# Substitutions in a nanobody against PTPN20

The target is human tyrosine-protein phosphatase non-receptor type 20 (PTPN20).

Target sequence: IMQEFMALELKNLPGEFNSGNQPSNREKNRYRDILPYDSTRVPLGKSKDYINASYIRIVNCGEEYFYIATQGPLLSTIDDFWQMVLENNSNVIAMITREIEGGIIKCYHYWPISLKKPLELKHFRVFLENYQILQYFIIRMFQVVEKSTGTSHSVKQLQFTKWPDHGTPASADSFIKYIRYARKSHLTGPMVVHCSAGIGRTGVFLCVDVVFCAIVKNCSFNIMDIVAQMREQRSGMVQTKEQYHFCYDIVLEV

Starting nanobody, numbered sequentially: EVQLVESGGGVVQPGGSLRLSCAASGFTVSEYELYWYRQAAGIERELIASIYSGGSTNYADSVKGRFTISRDNSENTMYLQMNSLRAEDTGLYYCVKGYRSYYDERYHLDHWGQGTLVTVSS

A model of the two together, with the target as the first chain:
Amino acid sequence: IMQEFMALELKNLPGEFNSGNQPSNREKNRYRDILPYDSTRVPLGKSKDYINASYIRIVNCGEEYFYIATQGPLLSTIDDFWQMVLENNSNVIAMITREIEGGIIKCYHYWPISLKKPLELKHFRVFLENYQILQYFIIRMFQVVEKSTGTSHSVKQLQFTKWPDHGTPASADSFIKYIRYARKSHLTGPMVVHCSAGIGRTGVFLCVDVVFCAIVKNCSFNIMDIVAQMREQRSGMVQTKEQYHFCYDIVLEV
Amino acid sequence: EVQLVESGGGVVQPGGSLRLSCAASGFTVSEYELYWYRQAAGIERELIASIYSGGSTNYADSVKGRFTISRDNSENTMYLQMNSLRAEDTGLYYCVKGYRSYYDERYHLDHWGQGTLVTVSS
Repeated sequence: IMQEFMALELKNLPGEFNSGNQPSNREKNRYRDILPYDSTRVPLGKSKDYINASYIRIVNCGEEYFYIATQGPLLSTIDDFWQMVLENNSNVIAMITREIEGGIIKCYHYWPISLKKPLELKHFRVFLENYQILQYFIIRMFQVVEKSTGTSHSVKQLQFTKWPDHGTPASADSFIKYIRYARKSHLTGPMVVHCSAGIGRTGVFLCVDVVFCAIVKNCSFNIMDIVAQMREQRSGMVQTKEQYHFCYDIVLEV
Repeated sequence: EVQLVESGGGVVQPGGSLRLSCAASGFTVSEYELYWYRQAAGIERELIASIYSGGSTNYADSVKGRFTISRDNSENTMYLQMNSLRAEDTGLYYCVKGYRSYYDERYHLDHWGQGTLVTVSS
């Protein structure tokens, strides 16, 4: 496991970060040093405007698993985030962070606060239809209405609330249930997955989801290969050796 | 474009008070770590107060109990309330915007205002 992680860390990938490094886009990044590759970034609208988000396609046993890995939205990027979700027809958002951890804002509260008042965006209106608070995660159901057409889109957000401030969860069981629920919820478009930076916990989620799908199909998998594919499409996916080891720990629990 | 414009500096007697303002544009103050630095003649710039995105604050020992950093998110403005001013508080006061590096989790200095002069003299 250690040797595998070191090999992944030593691999030099030739991607470029020109769009995220443009002065006009710097304030759209939560972290100055976590950027999407130009080749895999998610464009917004016809002008291909910038958001800190990457398409991730993982291939295993002839099956392709499609995700958007993104940072936790900033106040200034909430409109862009919902535009991305809708333009890609995504019905699931997996949020693997609390809004504030250790006194630091990890992700802005980008959804409507209550059932009574929608979130008003430039081109959309987001309604919270219902929610359910479970022991380890919160389920929120949204209706997103495009103002110009009146077209409505259903989006389910799943917020995992029990990731510790540092390290990985002591028990894999809660995270396993979360991932399985997210996969079961998927209907259309790529799953949108984020934590704070969109590389660490997000990478673990993607890796384990692919492994679970492989197990269901009685198909082989290779965690190192899955992580390598992710890292080609968004730099630094599965950030630490502890997170990498956690991917193996979860597989042993299943 | 990121801009930081300080105001409120001036001449004040020892024991007096001043309130500095930093009007920000091009970014949202609640999303970033913000700082007040000061520079006395012939001395390197000194960090005197910080306000973090979550709202917690930190102060240099030399100003603790006398200075208060705050922000008004609706006005996109940061403030420094300076009470019980002393001669050694004389200097050019800078509003500074930080950014966060993911890998070292430290705050890094990004943009500086032009500064506002505070003179404490009898």

Every structure and binding change here comes from a computational prediction for that variant, with nothing measured.

## G54→E, Y99→Q and S101→N

Is this variant predicted to gain or lose affinity relative to the starting design?

It is predicted to lose affinity. In the starting binder, CDR3 residue Y99 rests against target R32, S101 hydrogen-bonds to target D33, and G54 in CDR2 grazes target G103 and I105. The variant cannot be placed reliably, so its contacts are unknown and no single substitution can be blamed.

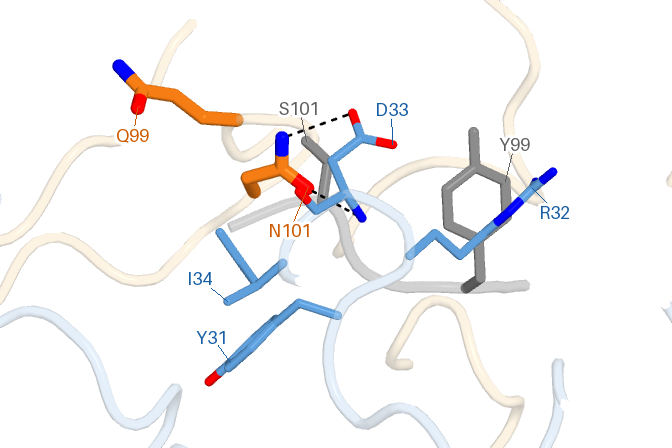
Binder S101→N and Y99→Q, with old side chains gray, new ones orange, and target Y31, R32, D33 and I34 blue. Only one of the repeated predictions is pictured each time, with dashes for its possible hydrogen bonds; the discussion ignores those that don't recur across predictions.

## S30→R, Y52→T and S53→Y

True or false: this variant would beat the starting design in predicted binding.

False, the two roughly tie. In CDR2, Y53 packs against target I105, which serine only brushes, and hydrogen-bonds to target R30. Binder R30 in CDR1 just reaches target L75 and Y108, while position 52 makes no lasting contact. The added contacts bring no clear advantage.

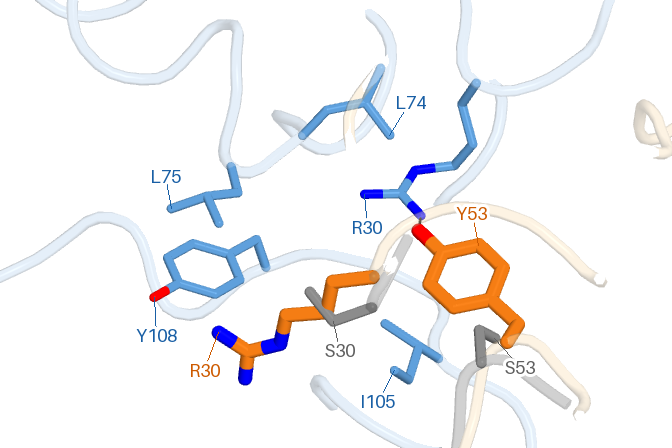
Binder S53→Y and S30→R with target R30, L74, L75, I105 and Y108.

## T28→I, S30→R and Y52→T

If this variant were made, would it lose its grip?

No, its predicted grip stays about the same. In CDR1, the larger I28 turns a light touch on target L75 and S76 into packing, and binder R30 lies against target Y108. Binder T52 hydrogen-bonds to the backbone of target G103. Even so, the starting design remains the current lead.

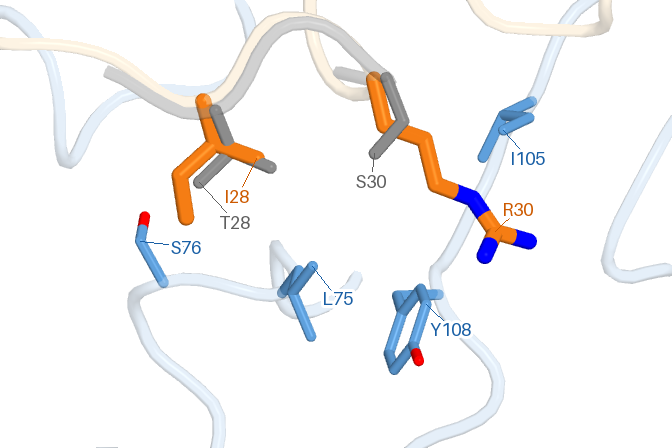
Binder S30→R and T28→I with target L75, S76, I105 and Y108.

## F27→Y, K97→Y and Y102→Q

Is there any binding benefit from these substitutions?

None, they are a predicted liability. In the current lead, F27 grazes target E27 and K97 forms a salt bridge with it. Binder Y102 nestles among target Y31, I34, A197, I199 and Q239. Removing both a charge pair and a well-packed ring plausibly hurts, but the variant has no dependable pose to confirm this.

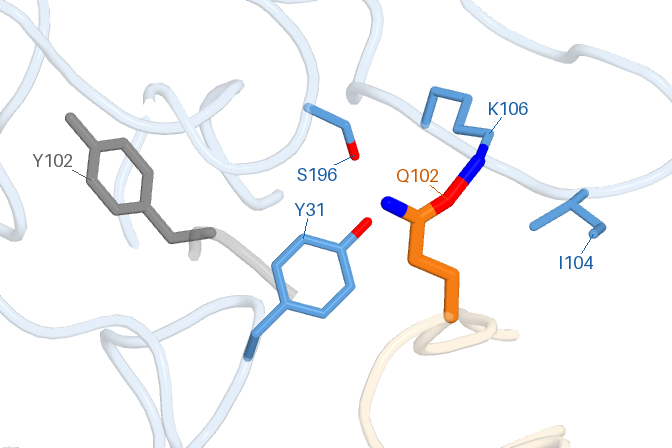
Binder Y102→Q, with the old binder laid onto the new pose, beside target Y31, I104, K106 and S196.

## S30→L, Y52→T and E105→S

Is this combination neutral as far as binding goes?

No, it is predicted to be beneficial and becomes the current lead. Binder S30 skims only target I105, whereas L30 also skims target L75 and Y108. Binder T52 just reaches target G103, and position 105 in CDR3 has no stable contact either way. Leucine may suit its hydrophobic neighbors, but such faint contacts explain little.

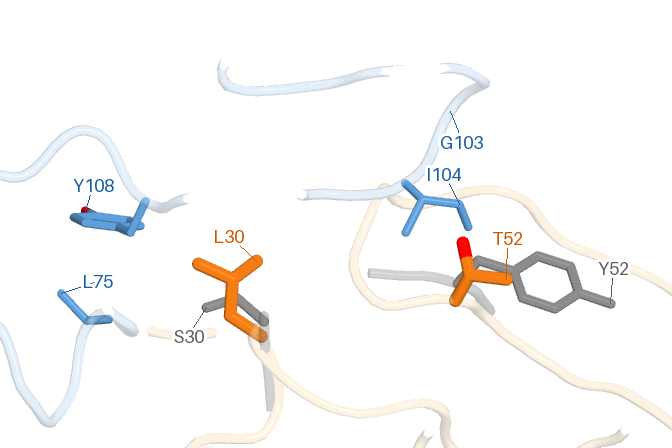
Binder S30→L and Y52→T with target L75, G103, I104 and Y108.

## G98→D and S105→E

Is this variant's predicted binding better than, worse than or the same as the current lead's?

Worse. Neither CDR3 position holds a target contact beforehand, and the variant's placement is uncertain. The starting binder accommodates E105, so suspicion falls on D98, which might distort a loop that needs glycine's flexibility. That substitution is not tested alone.

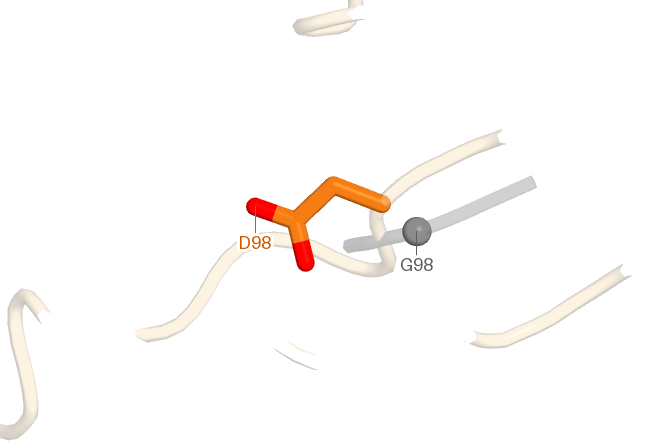
Binder G98→D, with no target residue close enough to draw.

## T28→S, K97→N and R100→D

Does this variant gain or lose affinity relative to the current lead?

It loses a great deal of predicted affinity. In the lead, T28 brushes target L75 and S76, and K97 pairs with target E27. Binder R100 lies against target Y31 and shares a backbone hydrogen bond with target R32. No trustworthy pose emerges afterward, but N97 cannot keep a salt bridge, and the short, acidic D100 probably replaces arginine's packing poorly.

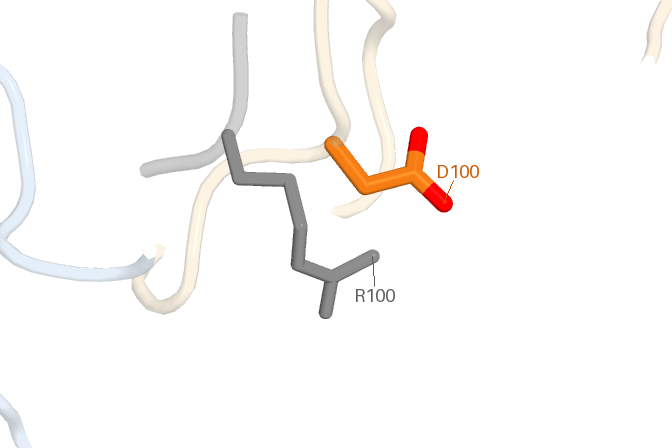
Binder R100→D, with the old binder laid onto the new pose and no target residue near enough to draw.

## Y99→W, S105→E and Y107→W

True or false: this variant would outperform the current lead in modelled binding.

True, and all three CDR3 substitutions carry forward. Binder W99 rests against target R32 as tyrosine does, in keeping with the attraction between aromatic rings and arginine. Binder positions 105 and 107 make no sustained contact before or after, so the contacts leave the gain unexplained.

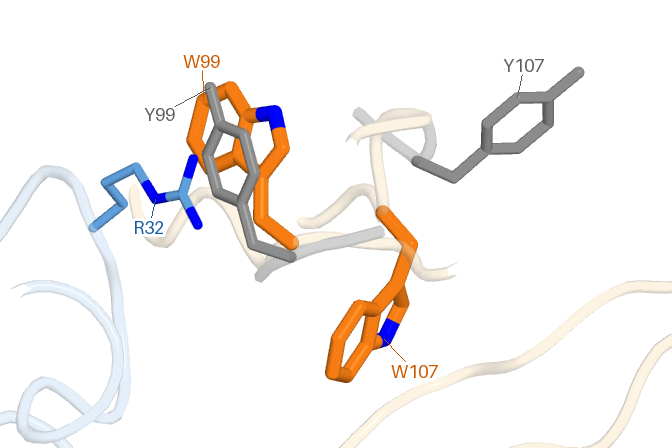
Binder Y99→W and Y107→W with target R32.

## S53→E, G54→S and W99→Y

Would this variant lose its grip on the target?

No, its grip is expected to tighten greatly, making it the current lead. Binder positions 53 and 54 go from glancing contacts to packing against target I105, while the restored Y99 stays on target R32.

Elsewhere, binder Y32 and K97 gain packing against target E27, though Y32 loses a hydrogen bond to it. Binder L30 loses contact with target Y108, and R100 approaches the similarly charged target R30. A closer CDR2 fit may drive the gain, but no substitution is isolated.

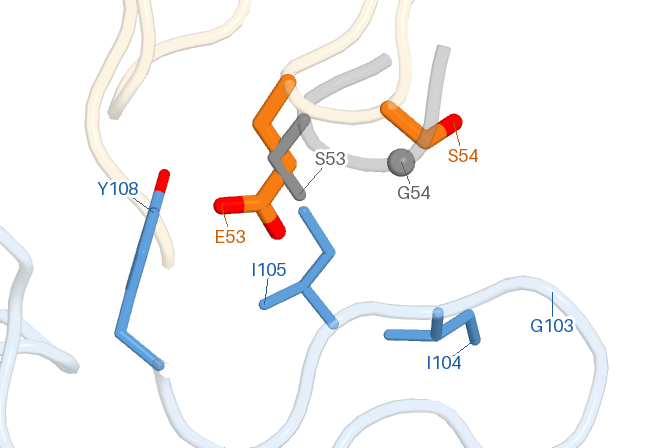
Binder S53→E and G54→S with target G103, I104, I105 and Y108.

## E53→D and L109→F

Does this pair bring any binding benefit?

Neither benefit nor harm is predicted, so the current lead stands. Binder D53 is shorter than glutamate but keeps the charge and the packing against target I105. At CDR3 position 109, neither leucine nor phenylalanine steadily engages the target.

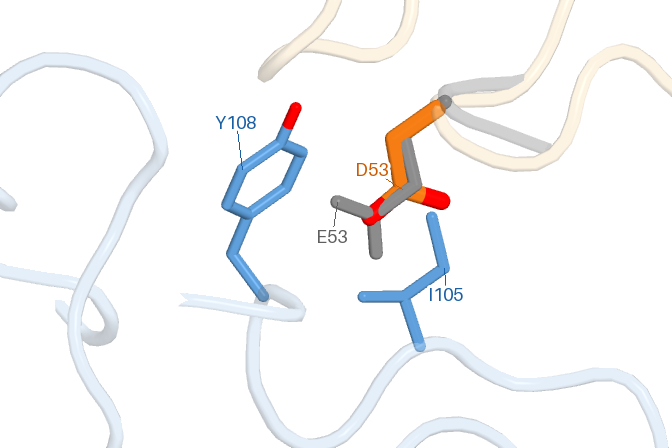
Binder E53→D with target I105 and Y108.

## E53→D and H108→E

Is this pair neutral for binding?

No, it is predicted to be slightly detrimental. Binder D53 still meets target I105. In CDR3, E108 forms a salt bridge with target R32 where histidine has no firm contact, but binder D110 loses its own bridge to that arginine. Binder K97 is no longer close to target R32, and Y99 gains contacts with target R26 and N29. The new charge pair seems merely to replace an existing one.

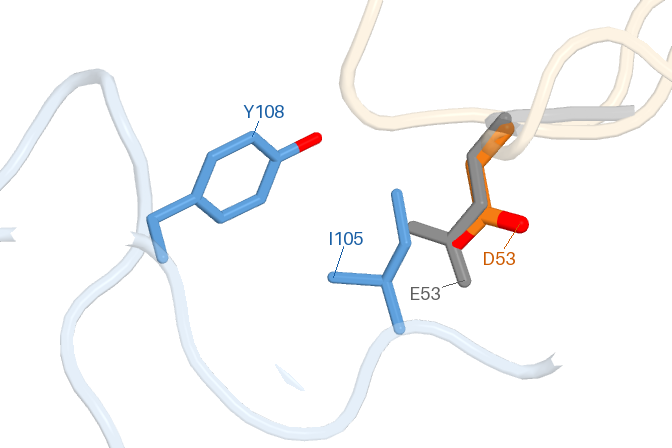
Binder E53→D beside target I105 and Y108.

## E53→D, S101→T and R106→K

Is predicted binding better, worse or the same with this variant?

Better, and it becomes the current lead. Binder T101 packs against target D33 in place of serine's hydrogen bond, and nearby Y103 gains packing against target I199. Binder D53 stays on target I105, and position 106 has no regular partner either way. Threonine's extra methyl group may help seat CDR3, although the three substitutions arrive together.

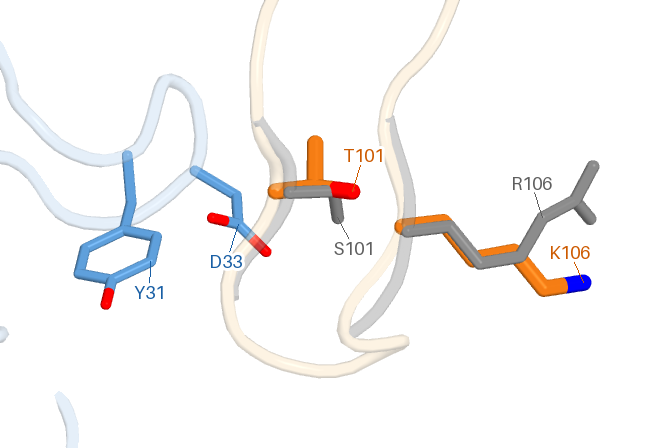
Binder S101→T and R106→K with target Y31 and D33.

## L30→Y, T101→S and K106→R

Is this variant expected to gain or lose affinity against the current lead?

It is expected to lose affinity. Binder S101 recovers its hydrogen bond to target D33, but threonine's packing disappears, as does the contact of binder Y103 with target I199. Binder positions 30 and 106 have no persistent contacts before or after, which suggests that the lost CDR3 packing matters.

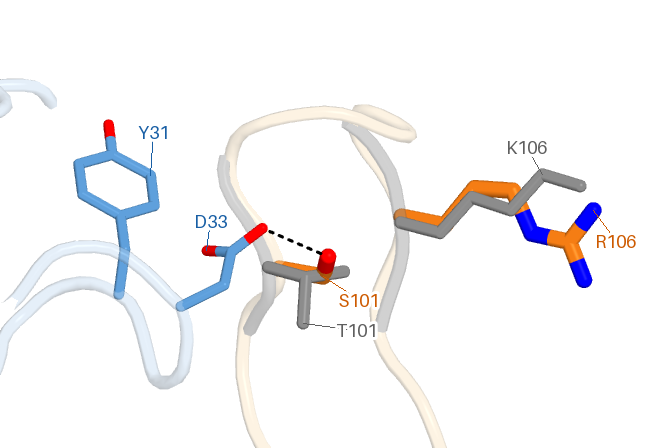
Binder T101→S and K106→R with target Y31 and D33.

## T52→R, T101→S and K106→R

True or false: this variant would outperform the current lead in predicted binding.

False, it would fall slightly short. Binder R52, like the threonine it replaces, finds no stable target partner, and neither does R106. Binder S101 again trades packing for a hydrogen bond to target D33, while Y103 leaves target I199.

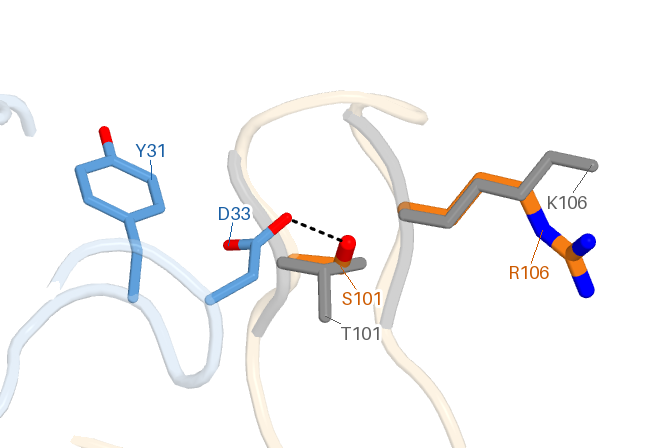
Binder T101→S and K106→R beside target Y31 and D33.

## N58→Y, T101→S and K106→R

If this variant were made, would its grip weaken?

Yes, its predicted grip loosens. Neither residue at CDR2 position 58 holds on to the target. Binder S101 hydrogen-bonds to target D33, and Y103 gains packing there while losing target I199. A charged aspartate may be a poorer partner for that ring than a hydrophobic isoleucine.

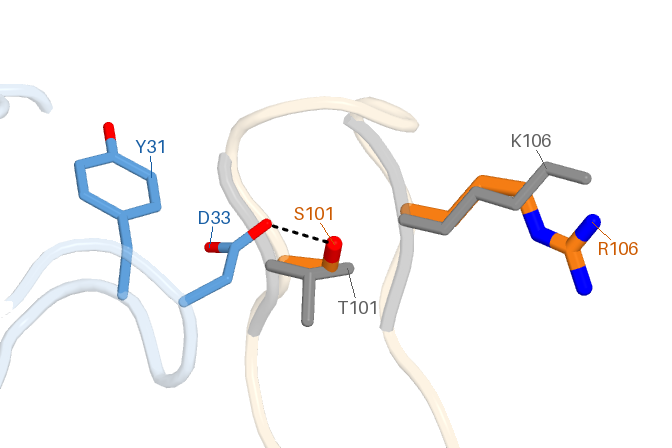
Target Y31 and D33 with binder T101→S and K106→R.

## V29→F, T101→S and K106→R

Is there any binding benefit in this combination?

None, it is a large predicted liability. Binder S101 returns to hydrogen bonding with target D33, and Y103 again loses target I199. Position 29 makes no steady contact itself, yet its CDR1 neighbors rearrange.

Binder E31 gives up packing against target L75 and hydrogen bonds to target S76, forming a salt bridge with target R30 instead. Binder T28 takes up contacts with the vacated pair. The bulky phenylalanine may reshape CDR1, compounding the CDR3 loss.

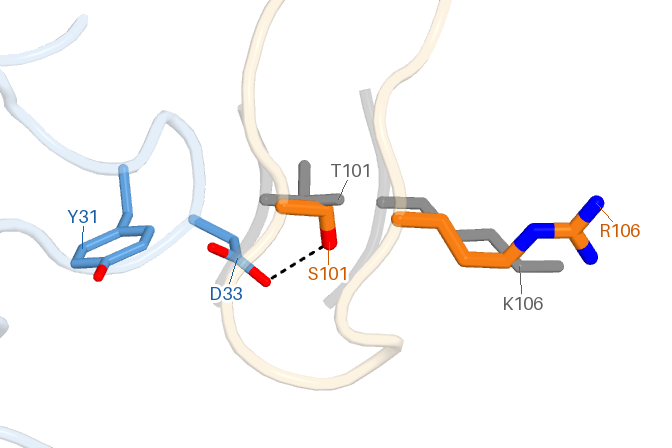
Binder T101→S and K106→R, shown with target Y31 and D33.

## G26→Q

Is this substitution neutral as far as binding goes?

Yes, it is predicted to be about neutral and is not kept. Glycine and glutamine at this CDR1 position both just graze target E27. Binder L30 and E31 gain contacts with target Y108 while D53 loses its packing against target I105, shifts that may cancel.

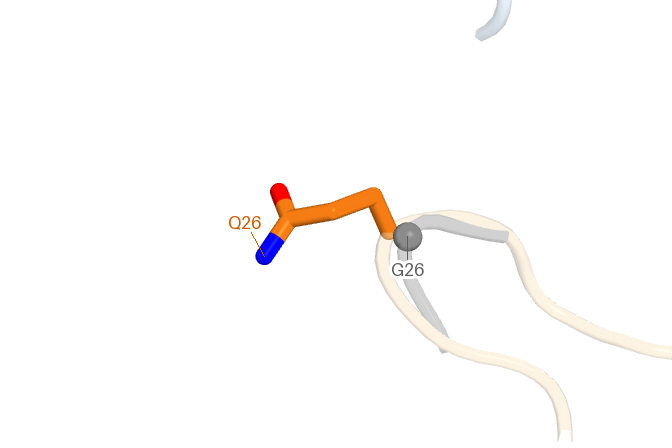
Binder G26→Q, with no target residue close enough to draw.

## The best design and what PTPN20 favors

The best design overall carries S30→L, Y52→T, S53→D, G54→S, S101→T, R106→K and Y107→W. Its predicted binding is far better than the starting design's, and its interface is modelled with confidence.

Final sequence: EVQLVESGGGVVQPGGSLRLSCAASGFTVLEYELYWYRQAAGIERELIASITDSGSTNYADSVKGRFTISRDNSENTMYLQMNSLRAEDTGLYYCVKGYRTYYDEKWHLDHWGQGTLVTVSS

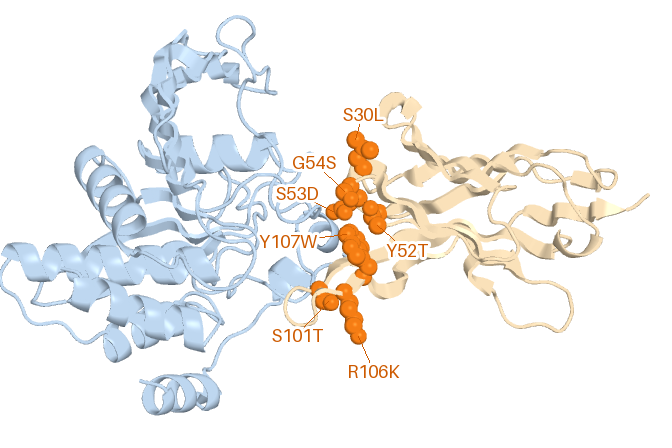
The final complex, with the target pale blue, the binder pale orange and side chains that differ from the start as orange spheres.

The predictions favor an interface carried mainly by CDR3. It has a positive K97 for target E27, an aromatic residue at 99 and an acidic D110 for target R32, and a long R100 against target Y31. Binder T101 packs against target D33, while the rings of Y102 and Y103 cover hydrophobic target I34 and I199.

In CDR1, the favored design keeps E31 hydrogen-bonded to target L75 and S76, and Y32 against target E27. In CDR2, it uses an acidic residue at 53 and serine at 54 to pack against target I105.

The predictions argue against stripping the binder's charges at 97 and 100, removing the ring at 102, placing aspartate at 98 or phenylalanine at 29, and reverting T101 and K106 together. Each warning comes from combined substitutions, so individual blame remains uncertain. Extra contacts alone do not ensure better predicted binding, especially when they displace existing ones.